Engineer: The target is a bacterial phenazine antibiotic biosynthesis protein: MKHSDTRENNRKTVKQYMETLGQTRLSRHELFDDEGYGGLWTTDTGEPVVTKTKKRLAEHAVWSLACFPDWQWYNVQIFDTQDPDIFWVECDGKGEINFKGYPKGYYENHFIHYFQFKNGKIFIQKEFMNPCEQFRALGIPVPKIMRVGIPT

The starting design is a 74-residue minibinder: MTEEELESKLRTLKFFLEHADDEDDDEESKEAIIFAALRFLILLEKDDDDENEELKEEIKEAATELLSEYLNKK

Predicted complex (target, then binder):
Amino acid sequence: MKHSDTRENNRKTVKQYMETLGQTRLSRHELFDDEGYGGLWTTDTGEPVVTKTKKRLAEHAVWSLACFPDWQWYNVQIFDTQDPDIFWVECDGKGEINFKGYPKGYYENHFIHYFQFKNGKIFIQKEFMNPCEQFRALGIPVPKIMRVGIPT
Amino acid sequence: MTEEELESKLRTLKFFLEHADDEDDDEESKEAIIFAALRFLILLEKDDDDENEELKEEIKEAATELLSEYLNKK
């Protein structure tokens, strides 16, 4: 398989990831390498929350559907890199957020995703977003930063 | 539920069954898989669509087998 075919097939897989909606999210782990991992890099603690292995990602999908039952990605833009195995995505996301211990809310955010492939499967997926928007959706107060004297 | 959604559930249950003999499962994994099987059975019971009965029966069988496997684990 030529490098251009590899990049094209990997890009199709990124597109499939971003277009997987509803209950078919349960099988999205099939796009991952057996030892692949993914998670959230922008957390309230400053440490990534990572789900490692295809099996763990399958388990995570069950949690995700319960917590975000109607989640949708939109305004998806996929960016190639010089490496046929590496992609960046800018997108928006929206849907119900239903976390245990919080009132049901509506959540919208702006996202960047990183994808690294190994042998045609996702090996690394990283999500980056603004945690303050999730706090707002959960009804958690978000303090304002005073930027006096900073040109805007 | 659509045929694609039912196929997704079935593939996931079969994937969990294929790994049910793994000794690596911790308590969180066991709880997640048991919850998934129970949730799928509940969702199928509430589904009043008469289409795809063969797939629905396969899902019920896989979920029931998965529960049996994981409830017998320590």
């Amino acid at each position: 398989m030529k490098h251009s075919d590899t990049r094209e097939n990997n890009r199709k897989t990124v597109k499939q990831y971003m277009e997987t909606l509803g209950q078919t999210r349960l099988s999205r782990h099939e796009l991952f390498d057996d030892e692949g991992y993914g998670g959230l890099w922008t957390t309230d603690t400053g440490e990534p929350v990572v789900t490692k292995t295809k099996k763990r990602l399958a388990e995570h999908a069950v949690w995700s559907l319960a917590c975000f039952p109607d989640w949708q990605w939109y305004n998806v833009q996929i960016f190639d890199t010089q490496d046929p195995d590496i992609f960046w995505v800018e997108c928006d996301g929206k849907g119900e957020i239903n976390f245990k211990g919080y009132p049901k809310g509506y959540y919208e955010n702006h996202f960047i995703h990183y994808f690294q492939f190994k042998n045609g499967k996702i090996f690394i997926q990283k999500e980056f977003m603004n945690p303050c928007e999730q706090f707002r959706a959960l009804g958690i107060p978000v303090p304002k930063i005073m930027r006096v004297g900073i040109p805007t | 539920m659509t045929e694609e959604e039912l196929e997704s559930k079935l593939r996931t249950l079969k994937f969990f069954l294929e790994h049910a003999d793994d000794e690596d499962d911790d308590e969180e994994s066991k709880e997640a898989i048991i919850f998934a099987a129970l949730r799928f059975l509940i969702l199928l019971e509430k589904d009043d669509d008469d289409e795809n009965e063969e797939l629905k029966e396969e899902i019920k069988e896989a979920a029931t087998e998965l529960l049996s496997e994981y409830l017998n684990k320590k």

What is the site like?

Analyst: It is mostly helical, spanning target residues L21 to E30 and K54 to A66. Nonpolar L26, A58, V62 and W63 lie among charged E30, K55, R56 and E59. The starting design has no reliable pose on the target. All structures and binding outcomes here are computed, not measured.

Engineer: Does T12D, in binder helix 1, bring stronger binding than the starting design, our reference?

Analyst: No, predicted binding weakens. Neither design docks convincingly, so contacts cannot explain the difference. T12 stays.

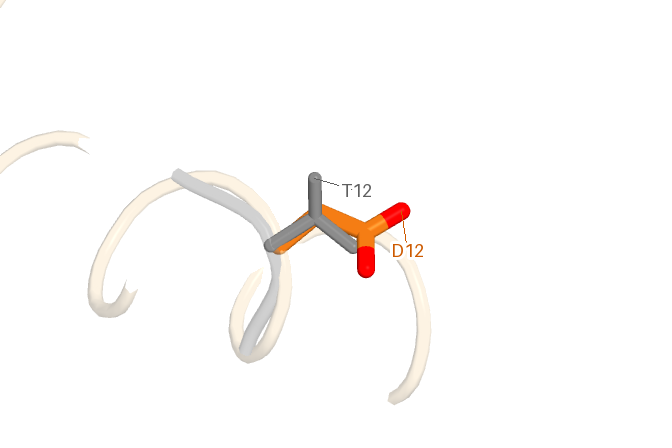
T12D with the old binder laid onto the new pose, old side chain gray and new orange; target residues, blue in close-ups, are too distant to appear. Here and below, any dashes link polar atoms that lie close in one sampled model; the text follows the consensus of the predictions, so the two can differ.

Engineer: I only have budget for candidates that improve binding. Does T12L qualify?

Analyst: It qualifies; predicted binding rises sharply. The binder now takes a definite pose, with L12 against target L26 and A58. Leucine probably supplies a hydrophobic anchor that small, polar threonine and charged aspartate cannot. This becomes the reference.

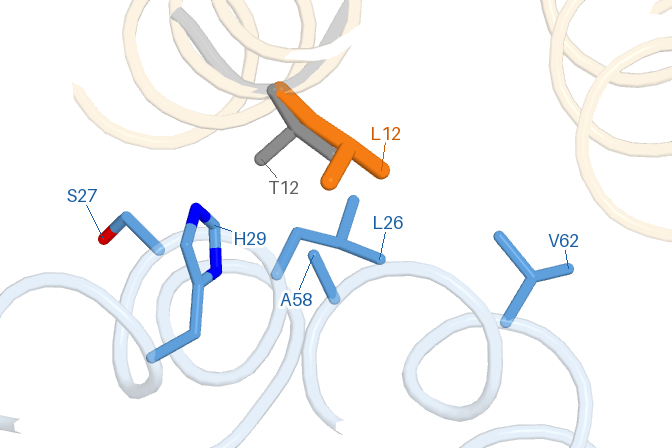
T12L with target L26, S27, H29, A58 and V62.

Engineer: Following E7K, K9I and H19F together, how does the binder compare with the reference?

Analyst: It is predicted to bind better, and all three helix 1 substitutions carry forward. Position 7 has no stable contact either way. I9 trades lysine's hydrogen bond to target Q23 for packing, and F19 rests on target K55 as histidine did.

Elsewhere, binder M1 and E5 engage target Q23, and binder R39 reaches target A66. Binder D25 eases away from the like-charged target E59, while binder R11 loses its hydrogen bond to target S27 and binder F40 leaves target V62. Added nonpolar packing may help, but no single substitution can take the credit.

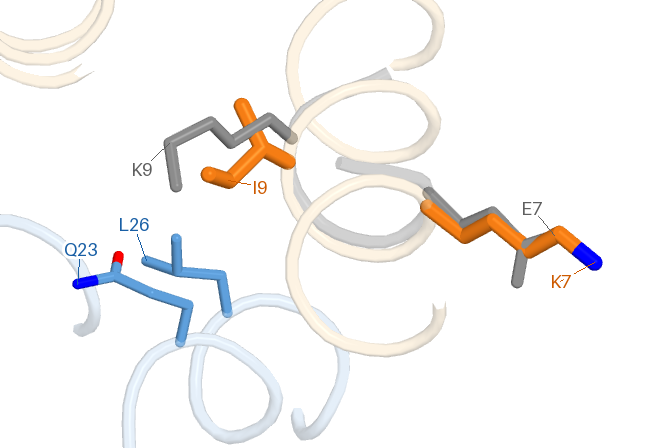
K9I and E7K with target Q23 and L26.

Engineer: Is the R11L candidate worse at binding than the reference?

Analyst: Yes, it is predicted to be worse. In helix 1, R11 forms a salt bridge with target E30. Leucine touches target S27 and E30 but cannot pair with the charge, a likely reason for the decline. Binder M1, E5 and I9 also lose contacts with target Q23, though binder S8 gains a hydrogen bond to target S27. R11 stays.

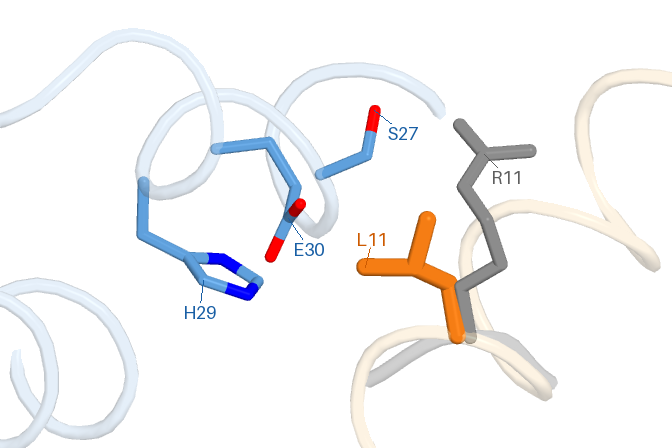
R11L with target S27, H29 and E30.

Engineer: Does A32I bring stronger binding than the reference?

Analyst: Yes, stronger binding is predicted. From helix 2, alanine reaches only target E59, whereas isoleucine also meets V62 and W63, plausibly filling space over that hydrophobic surface. Binder F16 gains target V62 too, although binder R39 leaves target A66 and binder D25 again nears target E59. This is the new reference.

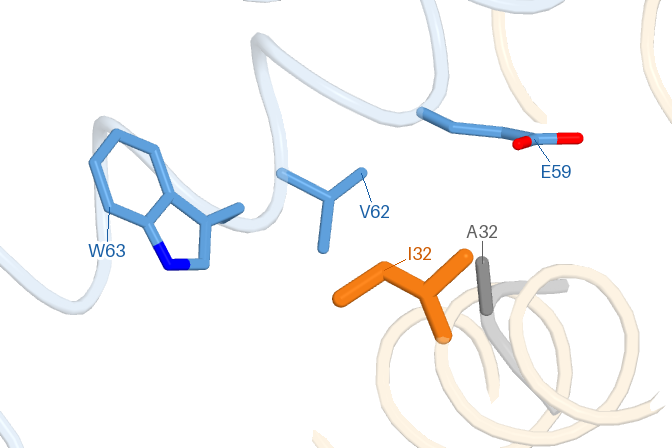
A32I with target E59, V62 and W63.

Engineer: Does F15Y earn a place in my budget for better binders?

Analyst: It doesn't; predicted binding is flat. Either ring, on helix 1, lies against target H29, K54, K55 and A58. Tyrosine adds a hydrogen bond to the target's K55 backbone, perhaps only repaying the cost of taking its hydroxyl out of water. F15 stays.

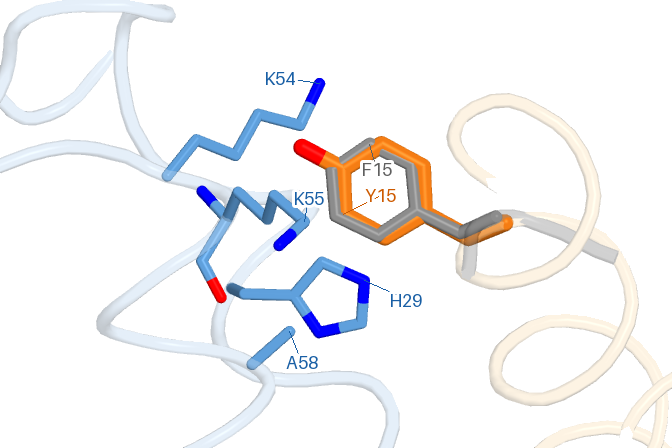
F15Y with target H29, K54, K55 and A58.

Engineer: After E5K, F16Y and F40K, how does binding compare?

Analyst: It is predicted to be far worse, with no dependable pose left. In the reference, binder E5 hydrogen-bonds to the target's Q23 backbone, binder F16 covers target A58, E59 and V62, and F40, on binder helix 2, touches target L26. Putting polar groups into nonpolar contacts may be the trouble, but the effects cannot be separated. None is kept.

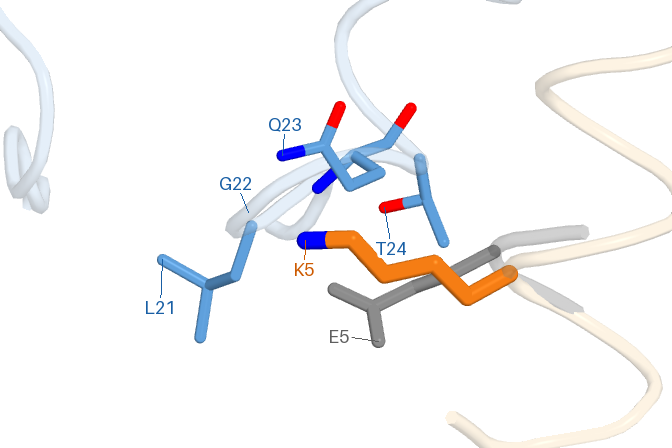
E5K, with the candidate laid onto the earlier pose, beside target L21, G22, Q23 and T24.

Engineer: Is the candidate with E5K, R11E and F40I worse than the reference?

Analyst: Yes, far worse in the prediction. Binder K5 still touches target Q23 but lacks the backbone hydrogen bond. Binder E11 puts a negative charge beside target E30, replacing the salt bridge, and binder I40 loses steady contact with target L26. Any of these could contribute, and the reference stands.

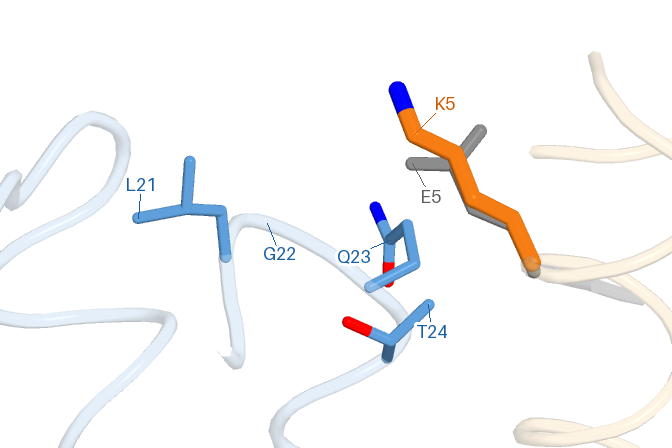
E5K with target L21, G22, Q23 and T24.

Engineer: Does R11K strengthen binding over the reference?

Analyst: No, modelled binding weakens. Lysine keeps the positive charge but only grazes target E30, with no salt bridge. Changes elsewhere, including a new bridge from binder E28 to target R56, do not make up for it. Arginine's reach and broad guanidinium group seem to matter beyond charge alone, and R11 remains.

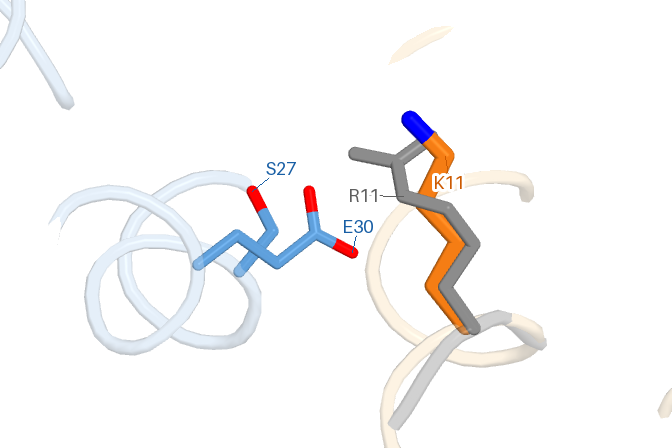
R11K with target S27 and E30.

Engineer: If I pay only for improved binding, does L71E qualify?

Analyst: It doesn't; computed binding is level. Position 71 is in binder helix 3, where neither side chain holds a target contact. Leucine stays.

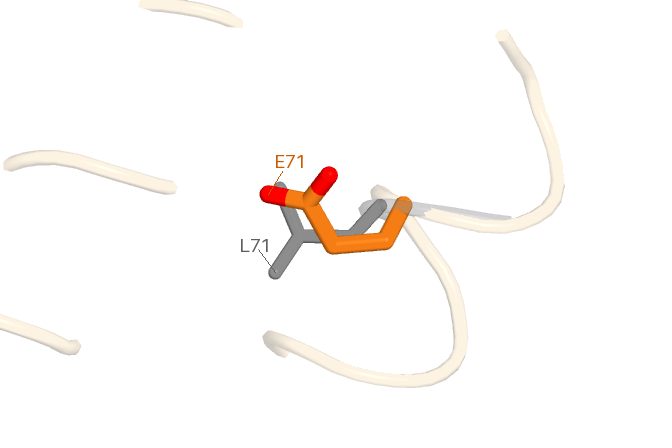
L71E, with no target residue near enough to draw.

Engineer: Following S8N, D25Y and F40L, how does the binder compare?

Analyst: It is expected to bind far worse, and can no longer be placed reliably. In the reference, binder S8 in helix 1 sits against target T24, binder D25 in a loop forms a salt bridge with target K55, and binder F40 meets target L26. Crowding, a lost charge pair or poorer packing could each be responsible. All three substitutions are dropped.

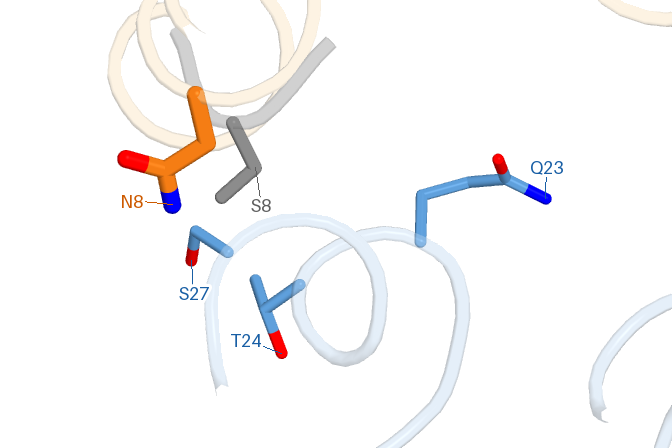
S8N with target Q23, T24 and S27.

Engineer: Is the L10K candidate worse at binding?

Analyst: No, it is predicted to be equivalent. Although position 10 is on binder helix 1 beside interface residues, neither leucine nor lysine steadily engages the target. The reference is unchanged.

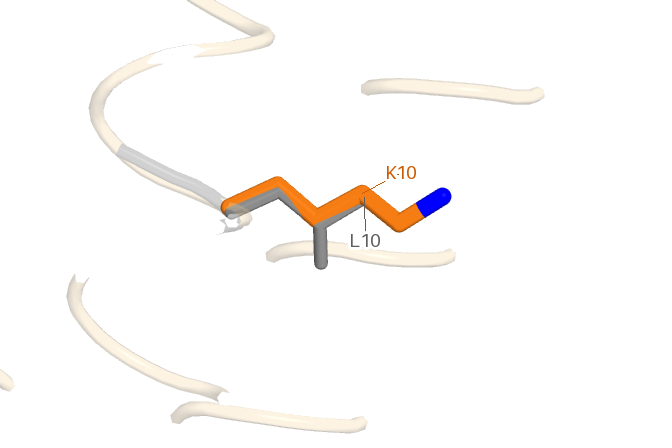
L10K, with no target residue within drawing range.

Engineer: Does N52F bring stronger binding?

Analyst: No; predicted binding matches the reference. This binder loop position has no lasting target contact before or after, so the ring apparently finds nothing to cover. A hydrogen bond appears between binder S8 and target S27, without evident benefit. N52 stays.

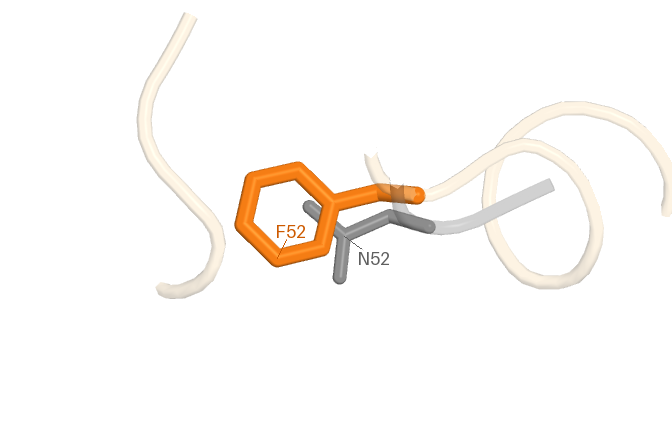
N52F, with no target residue close enough to show.

Engineer: My budget still requires a gain in binding. Does L38E qualify?

Analyst: It doesn't; the prediction is flat. Binder helix 2 contacts the target, but position 38 takes no steady part as leucine or glutamate. The substitution is set aside.

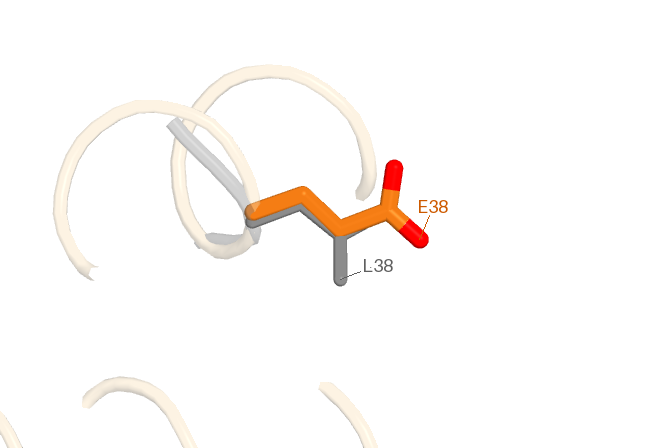
L38E, with the target too distant to draw.

Engineer: With F35Y, how does binding compare with the reference?

Analyst: It is predicted to be comparable. Both rings, on helix 2, lie against target V62 and A66, and the hydroxyl adds no new contact. The ring itself probably does the work, and F35 stays.

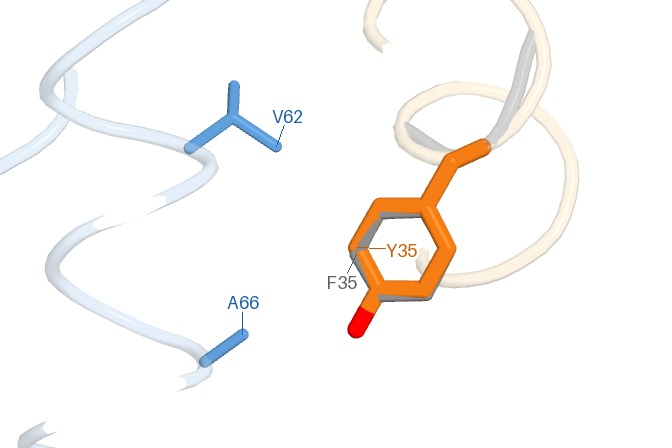
F35Y with target V62 and A66.

Engineer: Is the L43D candidate worse than the reference?

Analyst: No, its modelled binding is equivalent. Either side chain, on helix 2, only brushes target Q23. Binder S8 and R11 gain hydrogen bonds to target S27, with no clear overall effect. L43 remains.

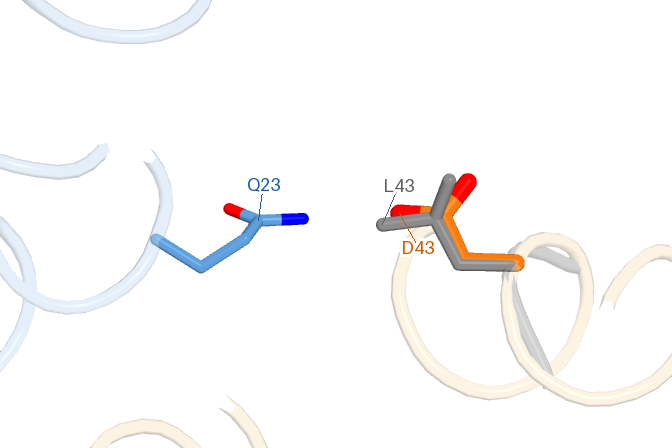
L43D with target Q23.

Engineer: Which design is best overall?

Analyst: The one carrying E7K, K9I, T12L, H19F and A32I, which has a confidently modelled interface and far better predicted binding than the start: MTEEELKSILRLLKFFLEFADDEDDDEESKEIIIFAALRFLILLEKDDDDENEELKEEIKEAATELLSEYLNKK

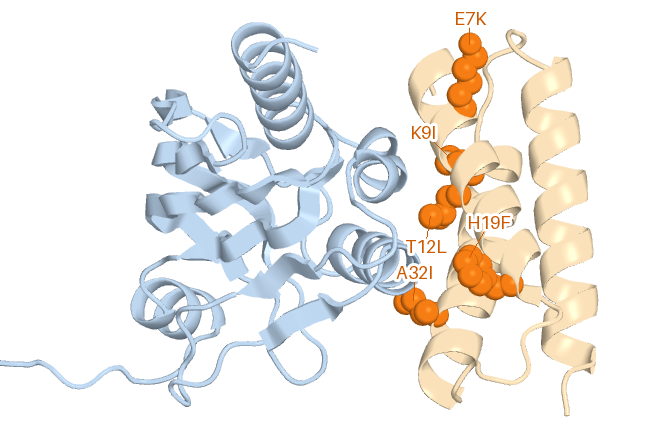
The whole final complex, target pale blue and binder pale orange, with side chains that differ from the start as orange spheres.

Engineer: What does this target want from a binder?

Analyst: The predictions favor a hydrophobic face built from helices 1 and 2. The clearest evidence is for leucine at binder position 12, against target L26 and A58, and isoleucine at 32, reaching target V62 and W63. Binder F15, F16, F19, F35, A36 and F40 extend that face, with tyrosine tolerated at 15 and 35.

Around it, they favor matched polar partners, especially arginine at binder position 11 for target E30. The model also pairs binder E5 with the target's Q23 backbone, binder D25 and D26 with target K55 and R56, and binder S29 with target R56 and E59, though no candidate isolates those contributions.

They argue against aspartate or threonine at binder position 12, and against replacing R11, even with lysine. Changing binder E5, S8, F16, D25 or F40 calls for caution, although those losses come only from combined substitutions. Binder positions 10, 38, 43, 52 and 71 have little or no target contact, and the substitutions there bring no predicted gain.